The surface covered by the binder was mostly helical, with a short stretch of loop, and mixed aliphatic side chains with charged and polar ones. It belonged to a DUF3791 domain-containing protein from Bacteroidales, of which the sequence used may represent a single domain.

Target sequence: MSQKERATEFVVFCIENLADRLGVPGSVIFNKLNSIGAISGFLYPSYESLHTQSKEYILDEIQTYISSHNLSIKL

The binder, a nanobody (VHH) of 119 residues, began as: QVQLQESGGGLVQPGGSLRLSCAASGFTVNDYLMSWVRQAPGEGREWVSSISEEGGDTYYADSVKGRFTIARDNVKNTLYLLMDSLKSDDTAVYYCARIDLSLRGITSWGQGTQVTVSS

Here is the predicted structure of the unmutated complex.
């Protein structure tokens, strides 16, 4: 399986597990992340460093990214 | 403190319409991903609809698409679910939820409002 294919599996993992944590379907999470550029701008570039971490750590990092993005926009 | 209070439920015949309201206090509804979730007797919670913060992108479960409309009123700080063409399968307690996507964010729930669709 290619590096891109492995990174894509990681992105799907992130979306589905964050959806489970928050109680919404994966499509809602995907659309939110995509709207702030997190798919191409955060998840794919972070694959190498994040995919070996625990699920809880990974999900916390995604929510940190969302918080930082929202704060940056308001400032 | 965050509070969500649903209202507008009731008994309605198949094909009927209802408007559910969720009055919010302690936060601005426009700043959060807001959702409607329902639970029929003896079943788990089923996601119905969401509306995104600001921009207002809307999402619907396939089972309600084309019949239900989610909306918000920023002046009244209130979320709505407009329900048309109601079916017996729509019978459930409907909950309003605030989804907090930030680190350590907590989903906040209302107490629910009963919708009963029967002839």
């Amino acid at each position: 399986m290619s590096q891109k294919e492995r990174a894509t599996e990681f992105v799907v993992f992130c979306i589905e597990n964050l959806a489970d944590r928050l109680g919404v379907p994966g499509s809602v999470i995907f659309n939110k992340l995509n709207s702030i550029g997190a798919i191409s701008g955060f998840l794919y570039p972070s694959y190498e460093s994040l995919h070996t971490q625990s699920k809880e750590y990974i999900l916390d990092e995604i929510q940190t990214y969302i918080s930082s993005h929202n704060l940056s926009i308001k400032l | 403190q965050v509070q969500l209070q649903e209202s507008g439920g009731g008994l309605v015949q198949p094909g009927g319409s209802l408007r559910l309201s969720c009055a919010a206090s302690g936060f601005t509804v426009n700043d959060y991903l807001m959702s409607w979730v329902r639970q029929a007797p003896g079943e788990g919670r089923e996601w119905v609809s969401s509306i995104s913060e600001e921009g207002g992108d809307t999402y619907y479960a396939d089972s309600v698409k084309g019949r239900f409309t989610i909306a918000r009123d920023n002046v009244k700080n209130t979320l709505y679910l407009l329900m048309d063409s109601l079916k017996s399968d729509d019978t459930a307690v409907y909950y309003c939820a605030r989804i907090d996507l930030s680190l350590r964010g907590i989903t906040s729930w209302g107490q629910g409002t009963q919708v009963t669709v029967s002839s």

Residues were numbered sequentially along each chain, not by an antibody scheme. On the target, the site drew on the segments from R21 to S35 and from E56 to S67. All structures were generated computationally, and the effects on binding were predicted from them rather than measured. Each mutant was made from, and compared with, the best design so far, called the parent.

With S50R+I99W+T107S, predicted binding came out weaker than for the starting design, which remained the parent. These edits put a long cation in CDR2, and a bulky ring and a smaller hydroxyl side chain in CDR3. Neither molecule could be placed reliably on the target, so no contact could explain the difference.

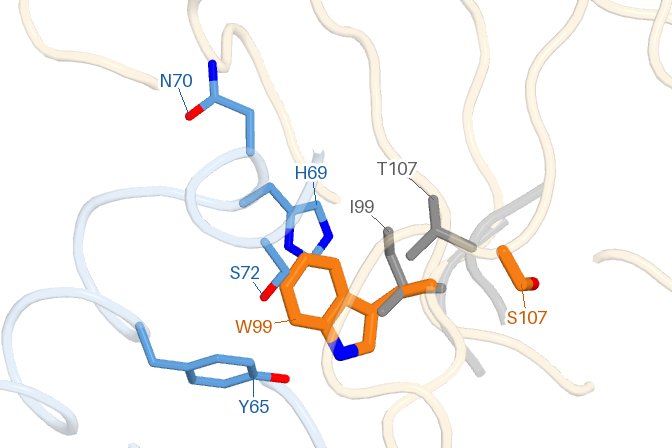
Binder edits I99W+T107S are shown with the old binder laid onto the new pose, old side chains in gray, new ones in orange, and target Y65, H69, N70 and S72 in blue. Throughout, dashed lines are the polar contacts of just the one model drawn; the text counts only contacts that most of the models share.

For Y59I+I99N+S102R, predicted binding went down. The mutant lost an aromatic ring from CDR2 and made CDR3 more polar. Its position on the target was as uncertain as the parent's, and it was set aside without a structural explanation.

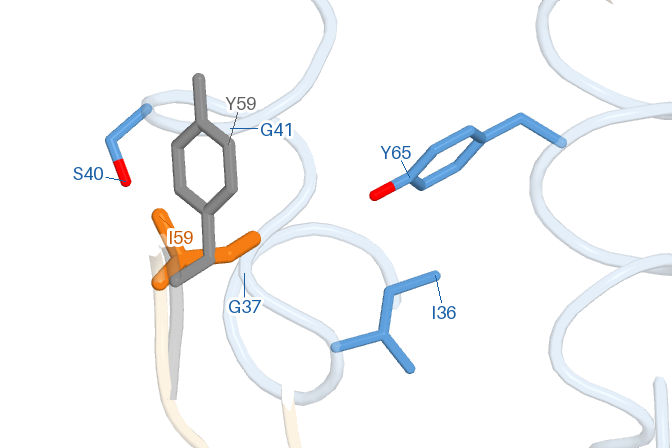
Binder edit Y59I is shown near target I36, S40 and Y65, with the old binder laid onto the new pose.

I106R would probably have left binding about the same, according to the prediction. In the mutant, this CDR3 arginine formed no persistent contact with the target, consistent with a neutral result. The parent was retained.

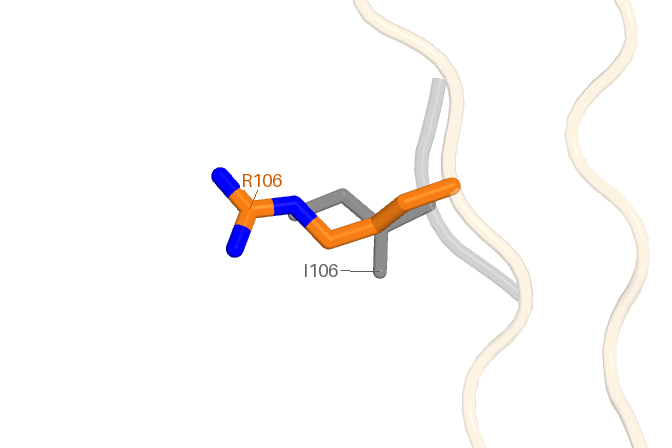
Binder edit I106R is shown with no target residue close enough to be drawn.

With I99V+L101F, predicted binding came out far stronger than for the parent, and the mutant took its place. A defined binding mode now emerged. In CDR3, V99 lay against target L22, while the F101 ring nestled among target L22, I29, K32 and I66, and its backbone hydrogen-bonded to target Q63. The broad ring plausibly filled this largely nonpolar patch better than leucine, and the shorter valine may have eased the fit, although the two contributions were not separated.

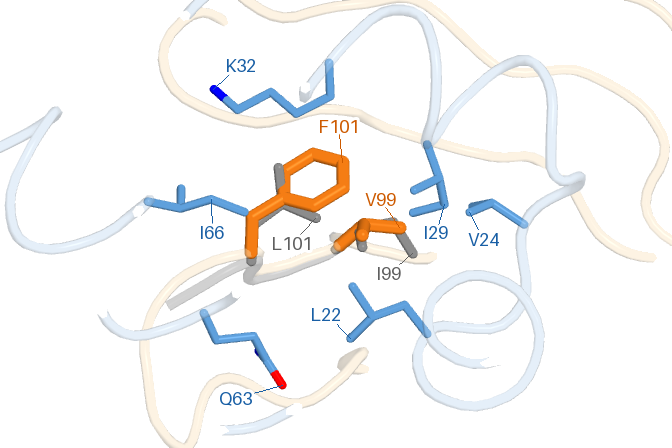
Binder edits I99V+L101F are shown among target L22, V24, I29, K32, Q63 and I66.

For E53A+L103H+T107V, computed binding fell, and the edits were dropped. Alanine in CDR2 removed the salt bridge from binder E53 to target K32. In CDR3, H103 kept the backbone hydrogen bond to target S67 but lost leucine's contact with target D60 and its main-chain bond with target Q63. Binder V107 touched target L22 but lacked the hydroxyl with which threonine had bonded to that residue's backbone. Elsewhere, binder D100 gained a backbone bond to target Q63, and binder L33 left target V28. The lost polar interactions probably outweighed the gains.

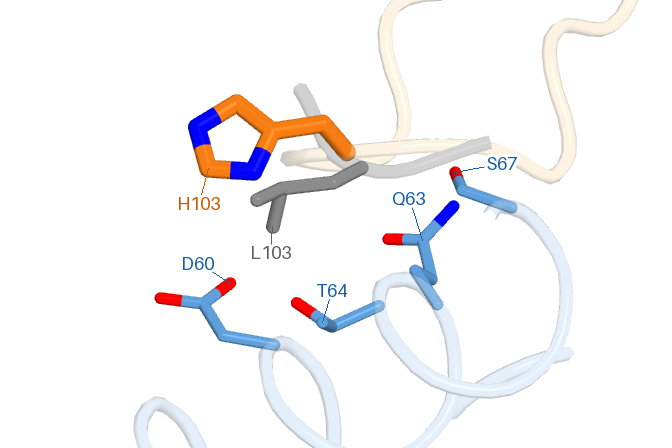
Binder edit L103H is shown beside target D60, Q63, T64 and S67.

S102Q was expected to leave binding essentially untouched. This CDR3 position bonded to target Q63 through its backbone, which glutamine did just as serine had. The longer side chain also reached target S67, while binder V99 and L103 picked up contacts with target V24 and Q63, respectively. These additions brought no clear benefit, and serine stayed.

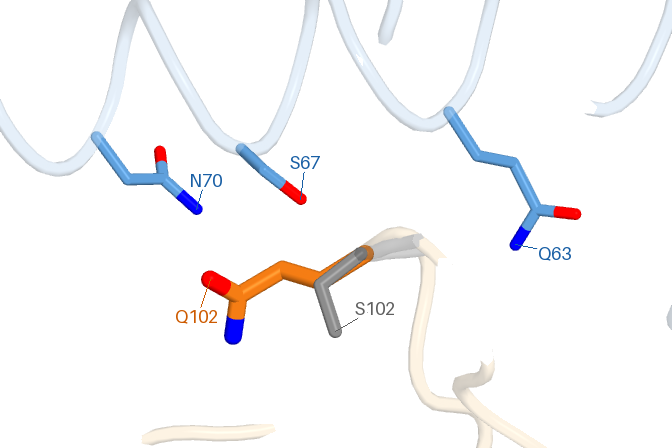
Binder edit S102Q is shown beside target Q63, S67 and N70.

With S52G+F101T+L103R, modelled binding came out far weaker than for the parent, and the binder no longer had a reliable placement. S52 in CDR2 had made no lasting target contact, whereas F101 had occupied the nonpolar patch and L103 had lain along the target helix bearing D60, Q63 and S67. The CDR3 edits were therefore the likelier cause, though glycine could also have loosened CDR2. None was kept.

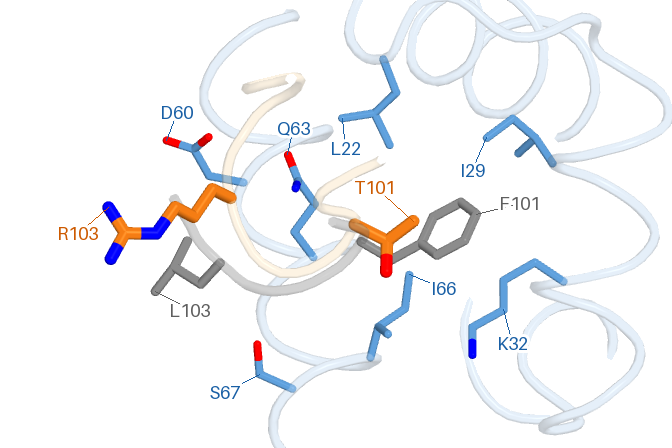
Binder edits F101T+L103R are shown near target L22, I29, D60, Q63 and I66, with the mutant laid onto the parent's pose.

For F101T alone, predicted binding went down, though less steeply. Threonine preserved the backbone bond to target Q63 and still touched target L22 and I66, but no longer reached I29 or K32. This single edit suggested that the value of phenylalanine lay in spanning the whole patch, which a small, partly polar side chain could not do. F101 was retained.

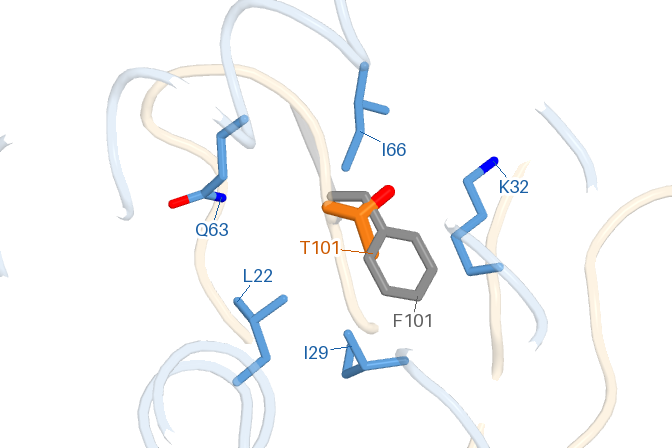
Binder edit F101T is shown among target L22, I29, K32, Q63 and I66.

V99W+S102D was predicted to compromise binding severely and was rejected. In the parent, V99 had rested on target L22 and the S102 backbone had bonded to target Q63; the mutant could not be positioned with confidence. Tryptophan may have been too large for the space, or aspartate unfavorable near the target's acidic D60, but neither effect was isolated.

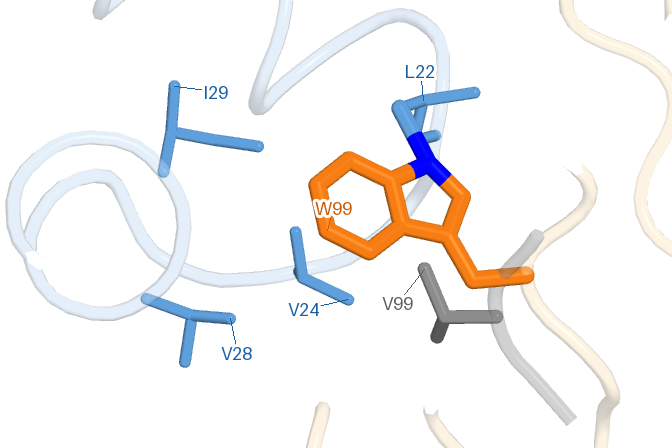
Binder edit V99W is shown near target L22, V24, V28 and I29.

With Y59I+V99M+D100I, computed binding came out far weaker, the binding mode became uncertain, and the parent stood. Y59 in CDR2 had lain against target V28 and N31 and hydrogen-bonded to N31, a dual role that isoleucine could not reproduce. In CDR3, methionine lengthened the side chain facing target L22, and isoleucine replaced an aspartate that had only grazed target L22 and Q63. Any of these could have contributed.

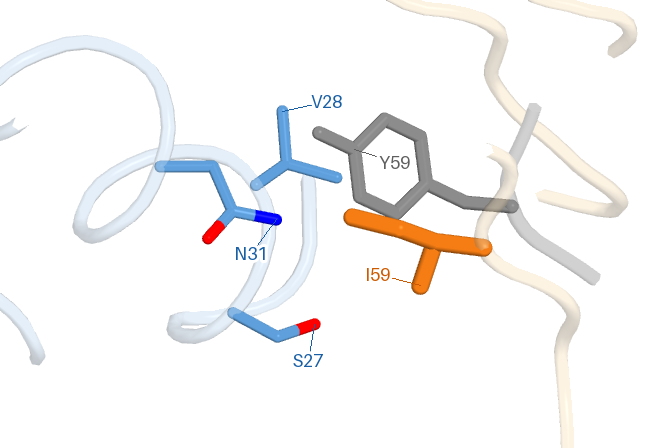
Binder edit Y59I is shown beside target S27, V28 and N31.

For E53Q+V99I, predicted binding dropped sharply, and both edits were discarded. Conservative as they looked, they left no dependable model of the complex. Glutamine removed the charge that had paired binder E53 with target K32, and isoleucine restored the starting residue where valine had met target L22. Loss of the salt bridge, slight crowding, or both may have been responsible.

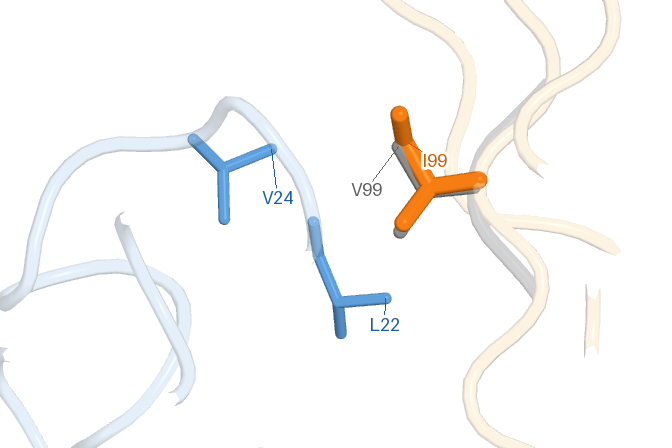
Binder edit V99I is shown beside target L22 and V24.

L103Y was predicted to improve binding, and this mutant became the parent. The backbone at binder position 103 kept its hydrogen bonds to target Q63 and S67, while the side chain moved its contact from target D60 to T64. A flat ring against threonine was plausibly a better match than an aliphatic group against a charged aspartate.

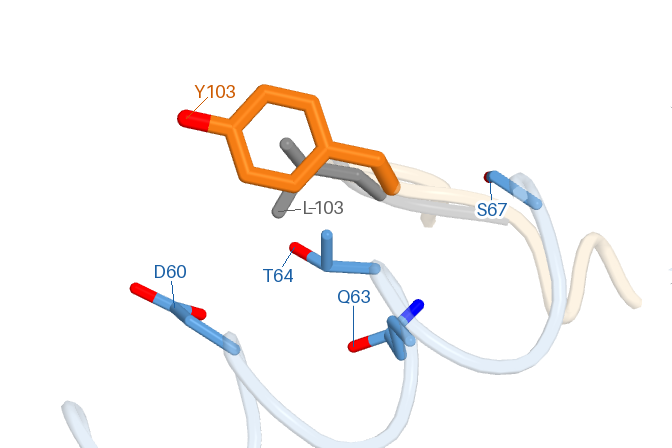
Binder edit L103Y is shown beside target D60, Q63, T64 and S67.

With V99I+Y103R+T107V, predicted binding came out far weaker than for the new parent, which was kept. Binder I99 touched target L22 and V24, as valine did in that parent. Binder R103 stayed against target T64 and formed a salt bridge with target E61, but lost the backbone bonds to Q63 and S67. Binder G105 also lost its bond to target Q63, and V107 exchanged threonine's hydrogen bond to target L22 for simple packing. Neither the salt bridge nor a new contact between framework W47 and target V24 appeared to make up for the disrupted hydrogen bonding.

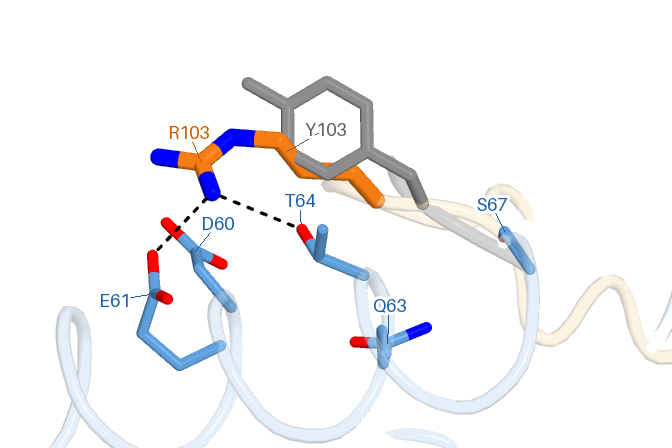
Binder edit Y103R is shown beside target D60, E61, Q63, T64 and S67.

For G105Y, modelled binding fell steeply, so glycine was retained. The glycine backbone had bonded to target Q63, whereas tyrosine merely brushed target R21 and L22. The effects spread along CDR3: S102 lost its bond to target Q63, and Y103 left target T64 and traded its main-chain pairing with Q63 for a different backbone bond to that residue. Binder R104 came against the like-charged target R21. Glycine probably allowed a loop shape that could not accommodate a large side chain.

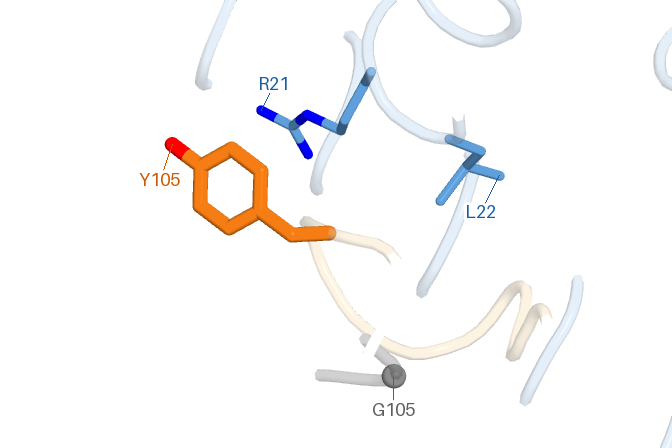
Binder edit G105Y is shown near target R21 and L22, with the old binder laid onto the new pose.

N30R+E53D+I106R was expected to improve binding, and all three edits were carried forward. Position 30 in CDR1 had no stable target contact before or after, and binder D53 preserved the salt bridge to target K32 with a shorter side chain. Where binder I106 had only skimmed target L22, R106 lay against target R21, and binder D100 gained a backbone bond to target Q63. Arginines can stack despite their like charges, which may have helped here, but the gain could not be assigned to any one edit.

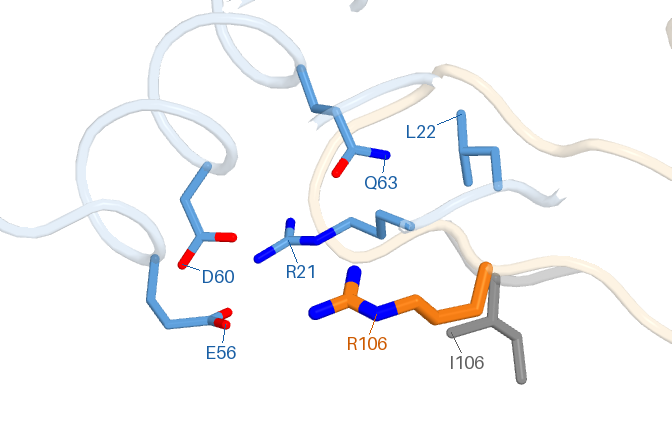
Binder edit I106R is shown near target R21, L22, E56, D60 and Q63.

With D53E+Y103F, predicted binding came out about equal to that of the parent, which was left in place. Either acid at binder position 53 reached target K32, and F103 reproduced tyrosine's contact with target T64 and its backbone bonds to Q63 and S67. Unless opposing effects cancelled, neither the length of the acid nor the tyrosine hydroxyl mattered much.

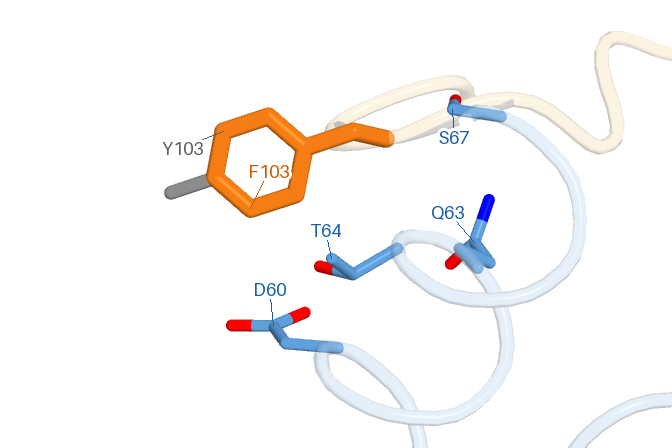
Binder edit Y103F is shown beside target D60, Q63, T64 and S67.

For S102H+R106H, computed binding went down, and the edits were not adopted. Binder H102 kept the backbone bond to target Q63, touched target S67 and N70, and hydrogen-bonded to N70, while binder V99 gained a contact with target V24. Binder H106, however, gave up arginine's packing against target R21 and scarcely reached L22. Since a larger residue at position 102 had been tolerated earlier, the loss at 106 was the likelier cause, though it was not tested alone.

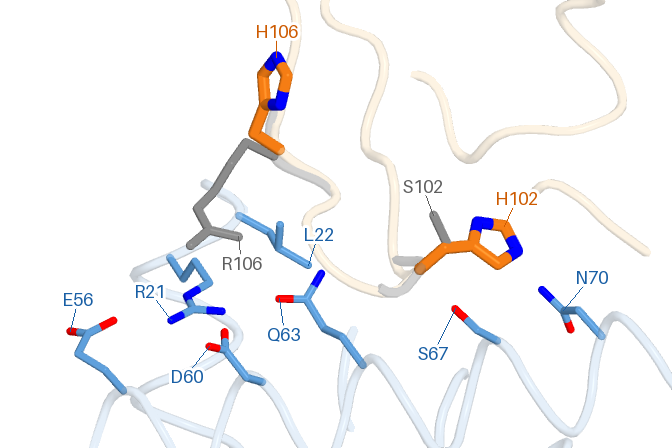
Binder edits S102H+R106H are shown near target R21, L22, Q63, S67 and N70.

The best design overall carried N30R+E53D+I99V+L101F+L103Y+I106R. It had a confidently modelled interface and was predicted to bind far more strongly than the starting nanobody.

Its sequence was: QVQLQESGGGLVQPGGSLRLSCAASGFTVRDYLMSWVRQAPGEGREWVSSISDEGGDTYYADSVKGRFTIARDNVKNTLYLLMDSLKSDDTAVYYCARVDFSYRGRTSWGQGTQVTVSS

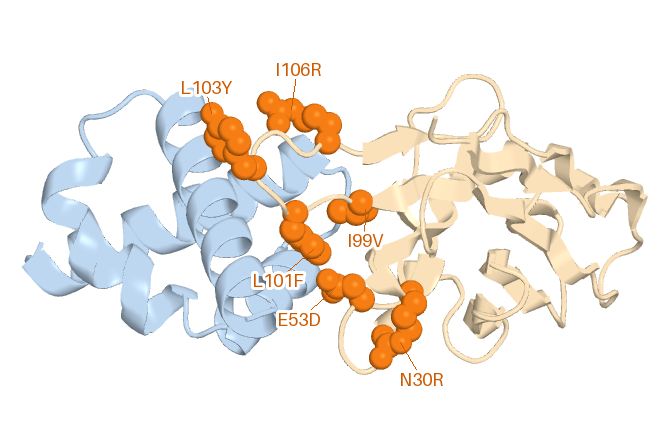
The whole final complex is shown with the target in pale blue, the binder in pale orange, and the side chains that differ from the start as orange spheres.

Taken together, the predictions favored a binder whose CDR3 combined nonpolar packing with backbone hydrogen bonding. Phenylalanine at 101 spanned target L22, I29, K32 and I66, with a compact valine nearby at 99. The binder backbone at 100 to 103 and 105 converged on target Q63, an arrangement best served by glycine at 105 and by an aromatic ring at 103, either tyrosine or phenylalanine, against target T64. Arginine at 106 met target R21, and threonine at 107 supplied a hydroxyl to the backbone of target L22. Around this core, the favored designs kept acids at 53 and 54 facing target K32, with E54 also bonding to target S35, and tyrosine at 59 against target V28 and N31. Binder L33 and W47 added nonpolar contacts with target V28 and P25, although they, like E54, were never varied.

The predictions disfavored a small polar residue at binder position 101 and a bulky one at 105. On the less direct evidence of combined edits, they also argued against enlarging 99, neutralizing 53, removing the ring at 59, or placing arginine at 103 or valine at 107. Added side-chain contacts were not favored when they came at the expense of the CDR3 backbone's hydrogen bonds to the target helix.